# Fitting a minibinder to a phosphomevalonate dehydratase small subunit-like domain

The target is a bacterial protein with a domain resembling the small subunit of phosphomevalonate dehydratase. Its site is mostly helical and rich in nonpolar side chains, with a few charged ones among them.

Target sequence: MRQGILKGRGLNGGIATGEALVVKPINFFGAYMQGILSGKLSHIEDSKHDLYGKSLEGKILVFPFSIGSLAGGVSLLEAIIQGVGPKAIINTKTDGVLLAGPVFARVFYGIEVPVVDSLDGDPMKIIRNGDRLTVDGGRGTVRVHQRE

Starting binder, 75 residues: SIKEAIEIEEKLNVFLAKALSRQISIFDKVEEGVEKGEITNITDEEFEILKKNSADAKVELKKVNRRLAELRALK

This is the structural model for those sequences.
Amino acid sequence: MRQGILKGRGLNGGIATGEALVVKPINFFGAYMQGILSGKLSHIEDSKHDLYGKSLEGKILVFPFSIGSLAGGVSLLEAIIQGVGPKAIINTKTDGVLLAGPVFARVFYGIEVPVVDSLDGDPMKIIRNGDRLTVDGGRGTVRVHQRE
Amino acid sequence: SIKEAIEIEEKLNVFLAKALSRQISIFDKVEEGVEKGEITNITDEEFEILKKNSADAKVELKKVNRRLAELRALK
């Protein structure tokens, strides 16, 4: 692992800088289920998740993998297109259900949410909540900026 | 209550059906756009991921619709 930069696999292009939220596995369908019904998403509605009641807007979400239903990807897409989703995603391992959301956002809606996984250091151990990160989905890099 | 539990599960499956249907519909539009040459910023690998997701969503939607019919019959 290089000092201050993690290198891995770039899965969806774009470059984003923002504050890290490091969390346990997330179910995006469960997180936004009520907002999907009402047509307006805002915050995480899964009462059993660390992010319950919090918005992902402007954040770089760091988690090992997504869980839940096949509708997780489109649920994430809804959050992205409504402007309340994460700026970028860093995973230990990204599945195709999750990845579909950011790819649809880029290809169909012109919104880039970079996605990187398989980093050369464990992001769950190296990145802390509140760290300022720059994620480059094209290069597959994560820069961890110094705290101050 | 049992009636309340059936209604909760029915509501969940309605939400899931709606989300899966939207996923399938968006892929159909992407597929059409690629075929017409209107969408060019997608790799073959990305397209195959989306295609697999749509096929899986269709299978799941059939199960969801079958479960909805079962739940409605209990009411």

The binder's first helix runs along target F29, M33, L37, V74 and F104. A loop passes target V107, and the second helix meets target A100, V103 and L70. All structures and outcomes here are computed, not measured. Every swap is in the binder, and each mutant is built from and compared with the current lead.

## 1. A19M

Q: What does A19M, in the first helix, do to the starting design?

A: It ranks better and becomes the current lead. Alanine only grazes target F29, A71 and V74, whereas methionine rests against V74. The longer, flexible nonpolar chain probably fills space that a methyl group leaves open.

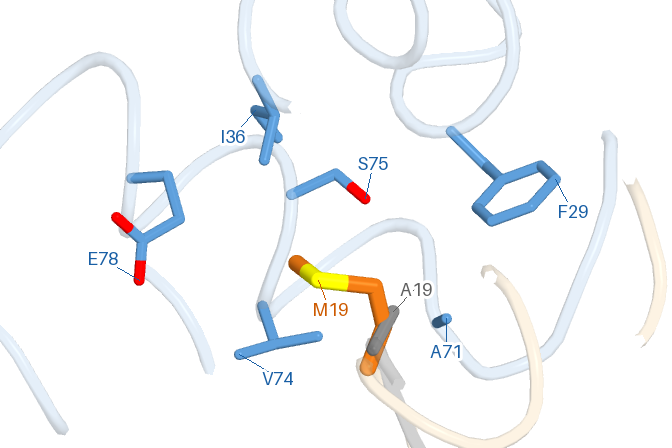
A19M near target F29, A71 and V74, with the old side chain gray, the new one orange and target residues blue. In every panel, a dashed line is a polar contact in that particular model; the description keeps to bonds found in a majority of the models.

## 2. L12W, L20I, N41V

Q: How do L12W and L20I in the first helix fare with N41V in the loop?

A: The calculation disfavors them. Tryptophan adds target F29 to leucine's contact with M33, but isoleucine keeps only target A71, losing L70. Valine preserves the backbone hydrogen bond to target R106 while giving up V107. The losses may outweigh the gain, though no single swap can be blamed from this mutant.

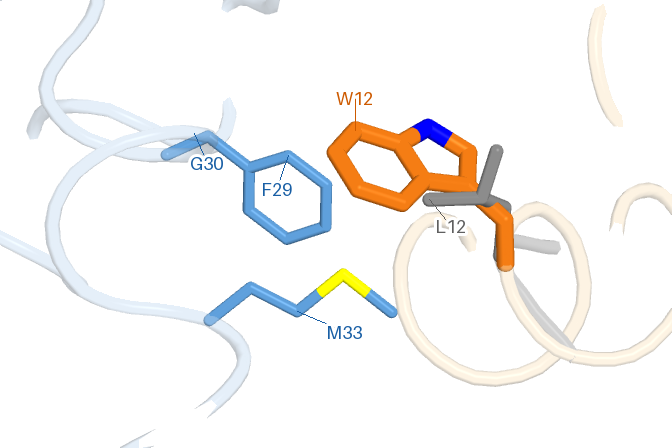
L12W beside target F29 and M33.

## 3. F15Q, Q23Y, L50K

Q: What follows from F15Q and Q23Y, plus L50K in the second helix?

A: The mutant ranks far worse. Glutamine keeps target I36 and L37 but loses the ring's contacts with F29 and M33. Lysine retains only F104 of leucine's target patch of A100, V103 and F104. Tyrosine reaches beyond target V74 to L77 and F104, yet placing polar groups against two greasy patches plausibly costs more.

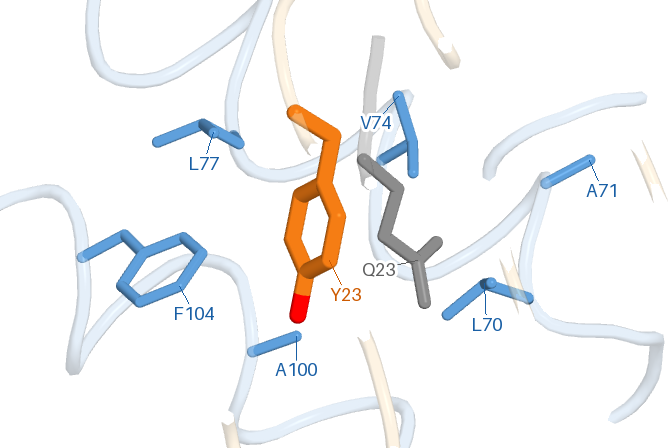
Q23Y among target V74, L77 and F104.

## 4. F15Y, L50K, N53A

Q: What if L50K comes with F15Y and N53A?

A: This is predicted to destabilize the complex greatly. No reliable bound arrangement emerges, so new contacts cannot be read. The swaps add a hydroxyl to a ring in nonpolar surroundings, put a charge at position 50, and remove the amide that hydrogen-bonds to the target G96 backbone. Any could contribute.

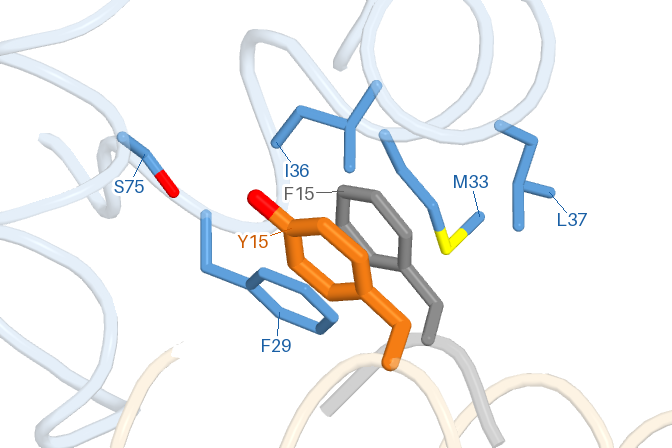
The F15Y position near target F29, M33, I36 and L37.

## 5. L20I

Q: How does L20I do alone?

A: It ranks worse. Isoleucine again holds target A71 and loses L70, while binder F27, I42 and I49 lose their contacts with target F104, V107 and G96. New hydrogen bonds from binder Q23 to the target backbone do not compensate. Branching close to the backbone probably limits reach toward L70, and this swap could explain mutant 2 as well.

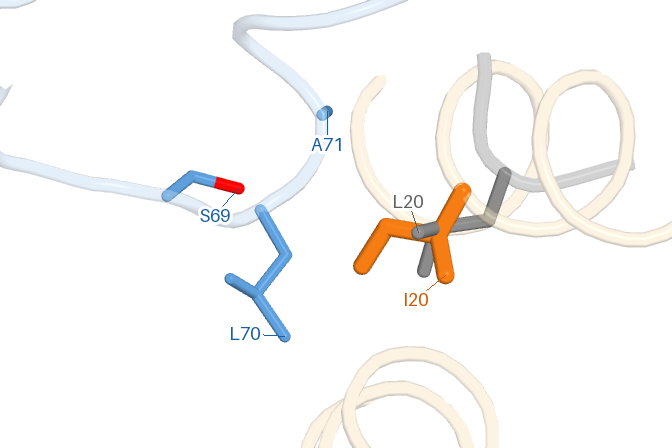
L20I beside target L70 and A71.

## 6. F27S, N53Q, E60S

Q: What about F27S in the first helix, with N53Q and E60S in the second?

A: The set is expected to hurt. Serine 27 still meets target F104, with much less surface to offer. Glutamine touches target G96 and V97 but lacks asparagine's hydrogen bond to the G96 backbone. Serine 60 hardly reaches target L70, where glutamate rested. Several small losses may add up.

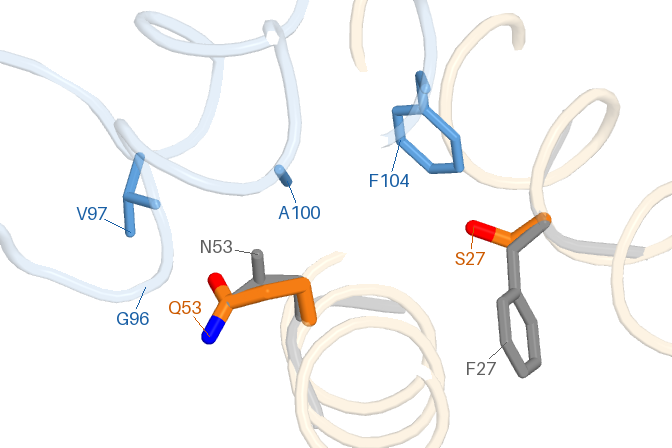
N53Q and F27S with target G96, V97 and F104.

## 7. F15Q, K29Y, I42K

Q: How does F15Q fare alongside K29Y and the loop swap I42K?

A: The calculation strongly disfavors it. Of phenylalanine's target partners, glutamine keeps only I36. Tyrosine loses lysine's contact with target F108, and lysine 42 brings a charge to target V107, where isoleucine lay. The resemblance to mutant 3 suggests that position 15 needs a large nonpolar face, although F15Q is not isolated.

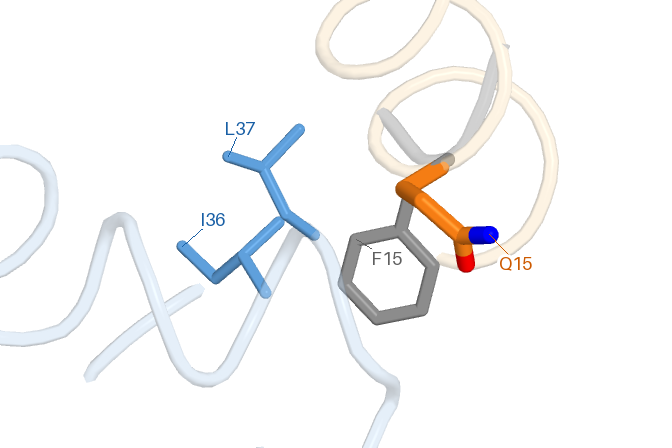
F15Q near target I36 and L37, with the old binder laid onto the new pose.

## 8. R22H, Q23M, V30I

Q: What do R22H, Q23M and V30I do to the first helix's fit?

A: They are computed to be favorable, and all pass into the current lead. Methionine extends glutamine's contact with target V74 to L77 and F104. Isoleucine adds target V107 to valine's F104 and F108. Histidine keeps the hydrogen bond to target Y109 but gives up the salt bridge to E78, and binder F15 leaves target F29, M33 and L37. Fuller nonpolar coverage around target F104 seems to outweigh these losses.

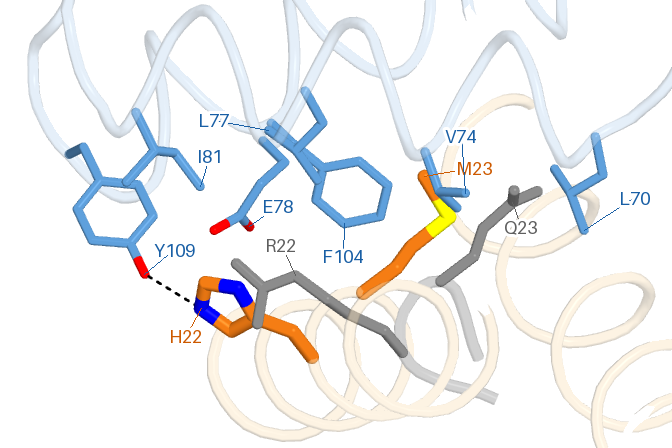
Q23M and R22H with target V74, L77, E78, F104 and Y109.

## 9. I8G, L12F, L20I

Q: How do I8G, L12F and L20I, all in the first helix, compare?

A: Together they are expected to hurt badly. Glycine loses target L37 and is a poor helix former. Phenylalanine keeps target F29 and M33 but not I36 or L37. Isoleucine 20 has no lasting contact, where leucine met target L70 and V74. L20I is already unfavorable alone, and the other losses may deepen the damage.

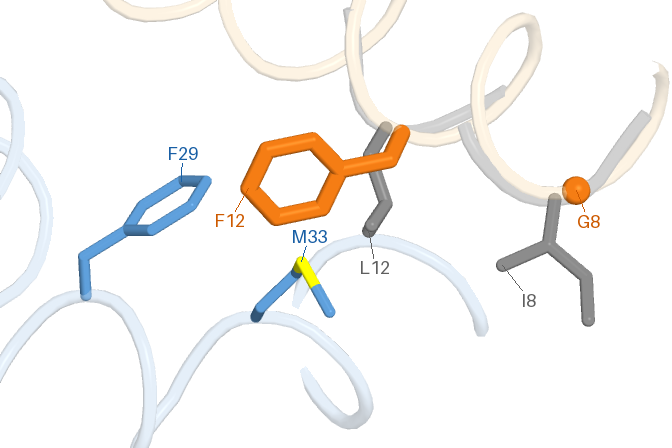
L12F and I8G near target F29 and M33, with the old binder laid onto the new pose.

## 10. M23F, N41L, E46R

Q: What happens with M23F, N41L and the second-helix swap E46R?

A: The mutant ranks far worse, and its placement on the target is uncertain. A rigid ring may fit poorly where methionine lies among target V74, L77 and F104. Arginine replaces the salt bridge to target R106 with a likely repulsion, and leucine alters the loop beside that residue. These explanations remain conjecture.

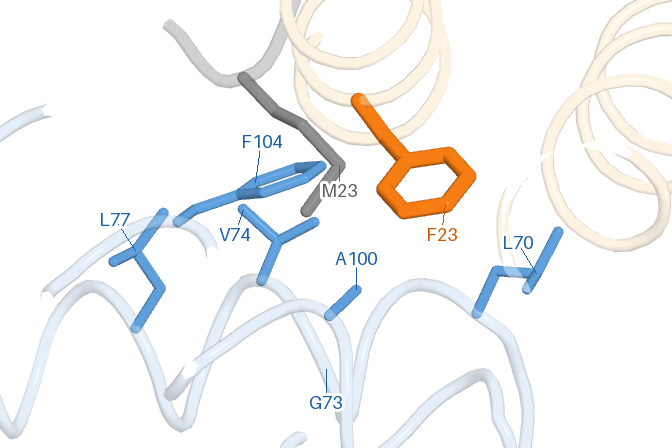
The M23F position among target V74, L77 and F104.

## 11. E7N, F15W, L20Y

Q: What is the effect of E7N, F15W and L20Y in the first helix?

A: They are predicted to stabilize the complex and join the current lead. Tryptophan keeps phenylalanine's contacts with target I36 and E78, adding F29 and S75. Tyrosine retains leucine's hold on target L70 and V74 and hydrogen-bonds to the A71 backbone. Position 7 has no lasting contact either way, so the rings probably supply the gain, in unknown shares.

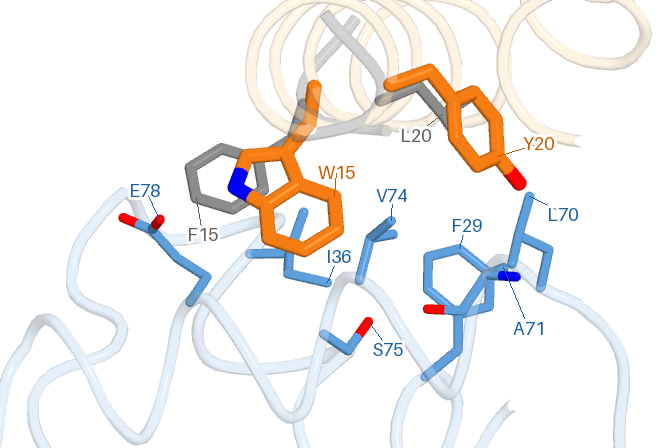
F15W and L20Y with target F29, I36, L70, A71 and S75.

## 12. I8V, M19A, D44P

Q: What do I8V and M19A do with D44P, early in the second helix?

A: The ranking is about the same, so the current lead stays. Valine still meets target L37, and position 44 remains off the interface. Alanine keeps target V74 but loses E78, which now hydrogen-bonds to binder H22. Methionine's earlier advantage may matter less now that its neighbors are larger.

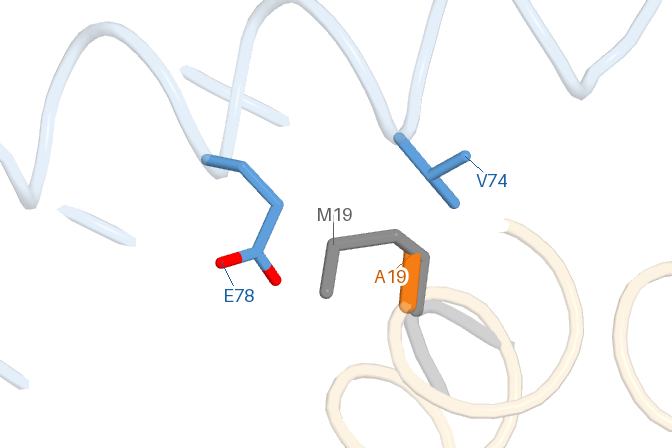
M19A beside target V74 and E78.

## 13. M19F, I26V, E46Q

Q: How are M19F, I26V and E46Q received?

A: They are computed to be unfavorable. Phenylalanine keeps target V74 and E78, and valine keeps target F104 and F108. Glutamine trades the salt bridge for neutral hydrogen bonds to target R106 and the L11 backbone. The lost charge pair is a plausible cause, but binder W15 and H22 also lose nonpolar contact with target F29 and Y109.

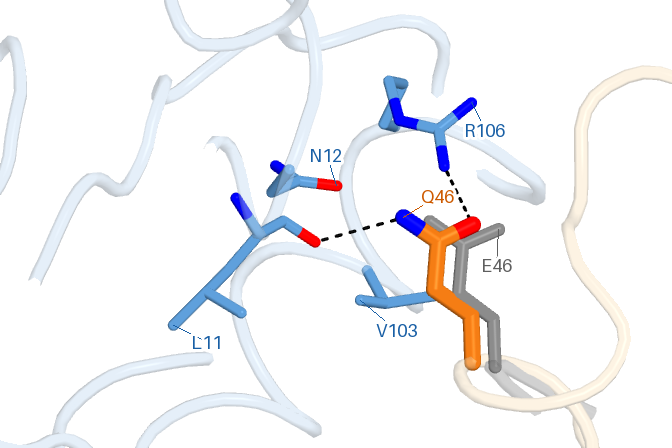
E46Q with target L11, V103 and R106.

## 14. H22Y, I30N, N41Y

Q: Where do H22Y, I30N and N41Y leave the design?

A: It ranks worse. Tyrosine 22 preserves the hydrogen bond to target Y109, and tyrosine 41 keeps the backbone bond to target R106 while touching V107. Asparagine holds target F108 but loses isoleucine's F104 and V107. A polar amide on this greasy patch is the likeliest culprit.

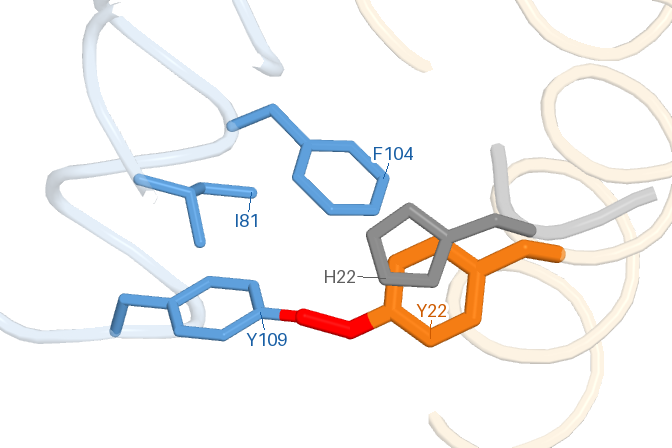
H22Y near target I81, F104 and Y109.

## 15. W15Y, L50F, A57L

Q: What comes of W15Y with L50F and A57L in the second helix?

A: The calculation strongly disfavors them and finds no dependable docking. Tyrosine offers less ring surface than tryptophan, phenylalanine may crowd target A100, V103 and F104, and leucine adds bulk where alanine just brushes target L70. There are no trustworthy new contacts to tell these apart.

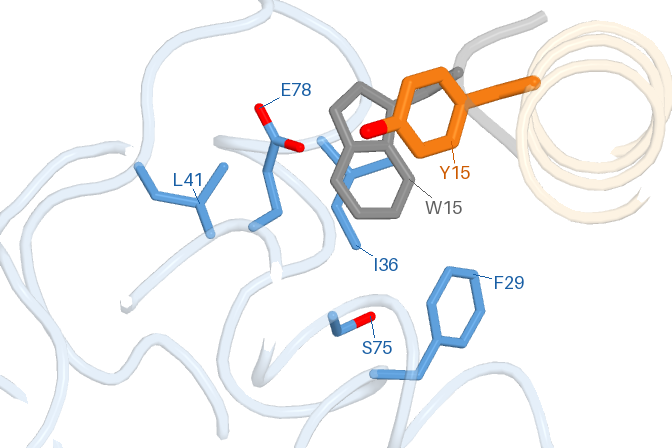
The W15Y position near target F29, I36, S75 and E78.

## 16. I8V, M19A, S54A

Q: What if I8V and M19A come with S54A in the second helix?

A: The calculation sees little difference, and the current lead stands. Valine keeps target L37, alanine 19 keeps target V74 without E78, and position 54 makes no lasting contact before or after. Binder H22 again hydrogen-bonds to target E78, perhaps offsetting the loss. As in mutant 12, smaller residues seem tolerated at 8 and 19.

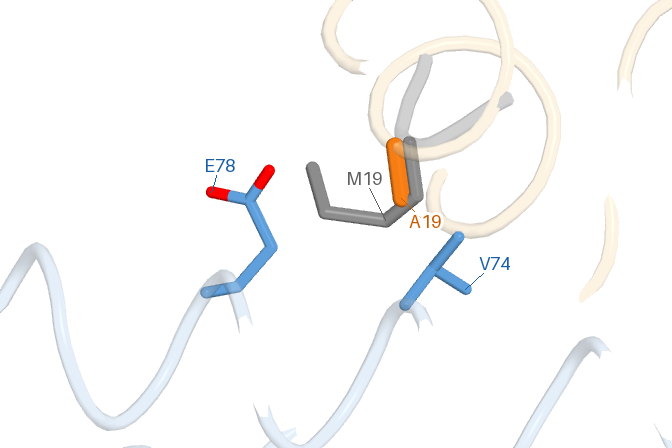
M19A next to target V74 and E78.

## The final design

Mutant 11 is the best overall, carrying E7N, F15W, A19M, L20Y, R22H, Q23M and V30I. It ranks far better than the start, and its interface is predicted with confidence.

Final sequence: SIKEAINIEEKLNVWLAKMYSHMISIFDKIEEGVEKGEITNITDEEFEILKKNSADAKVELKKVNRRLAELRALK

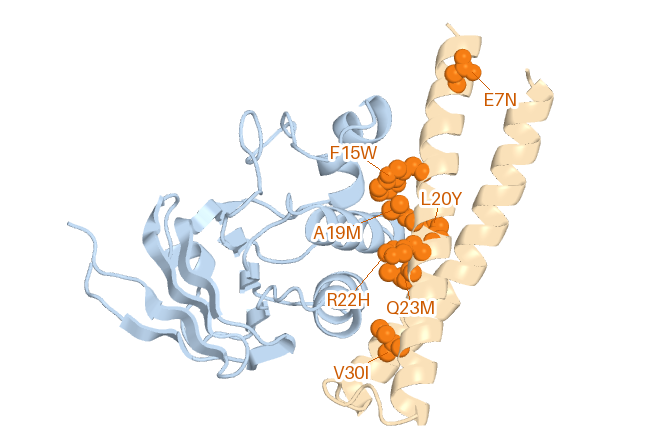
The final complex, with the target pale blue, the binder pale orange and side chains that differ from the start as orange spheres.

## What this target wants

The predictions favor broad nonpolar coverage by the first helix, though most evidence comes from grouped swaps. Binder L12 and W15 cover target F29 and I36, while Y20 lies against target L70 and V74 and hydrogen-bonds to the A71 backbone. Flexible M23 and hydrophobic I26, F27, I30 and L50 surround target F104.

The favored polar contacts join binder H22 to target Y109, E46 to target R106, and N53 to the target G96 backbone. Position 8 accepts isoleucine or valine. Methionine at 19 is favored early, but alanine does about as well in the final setting.

The clearest swap to avoid is L20I. The calculation also disfavors combinations that put glutamine or tyrosine at 15, a ring at 23, asparagine at 30, or lysine or phenylalanine at 50, and those that remove the negative charge at 46.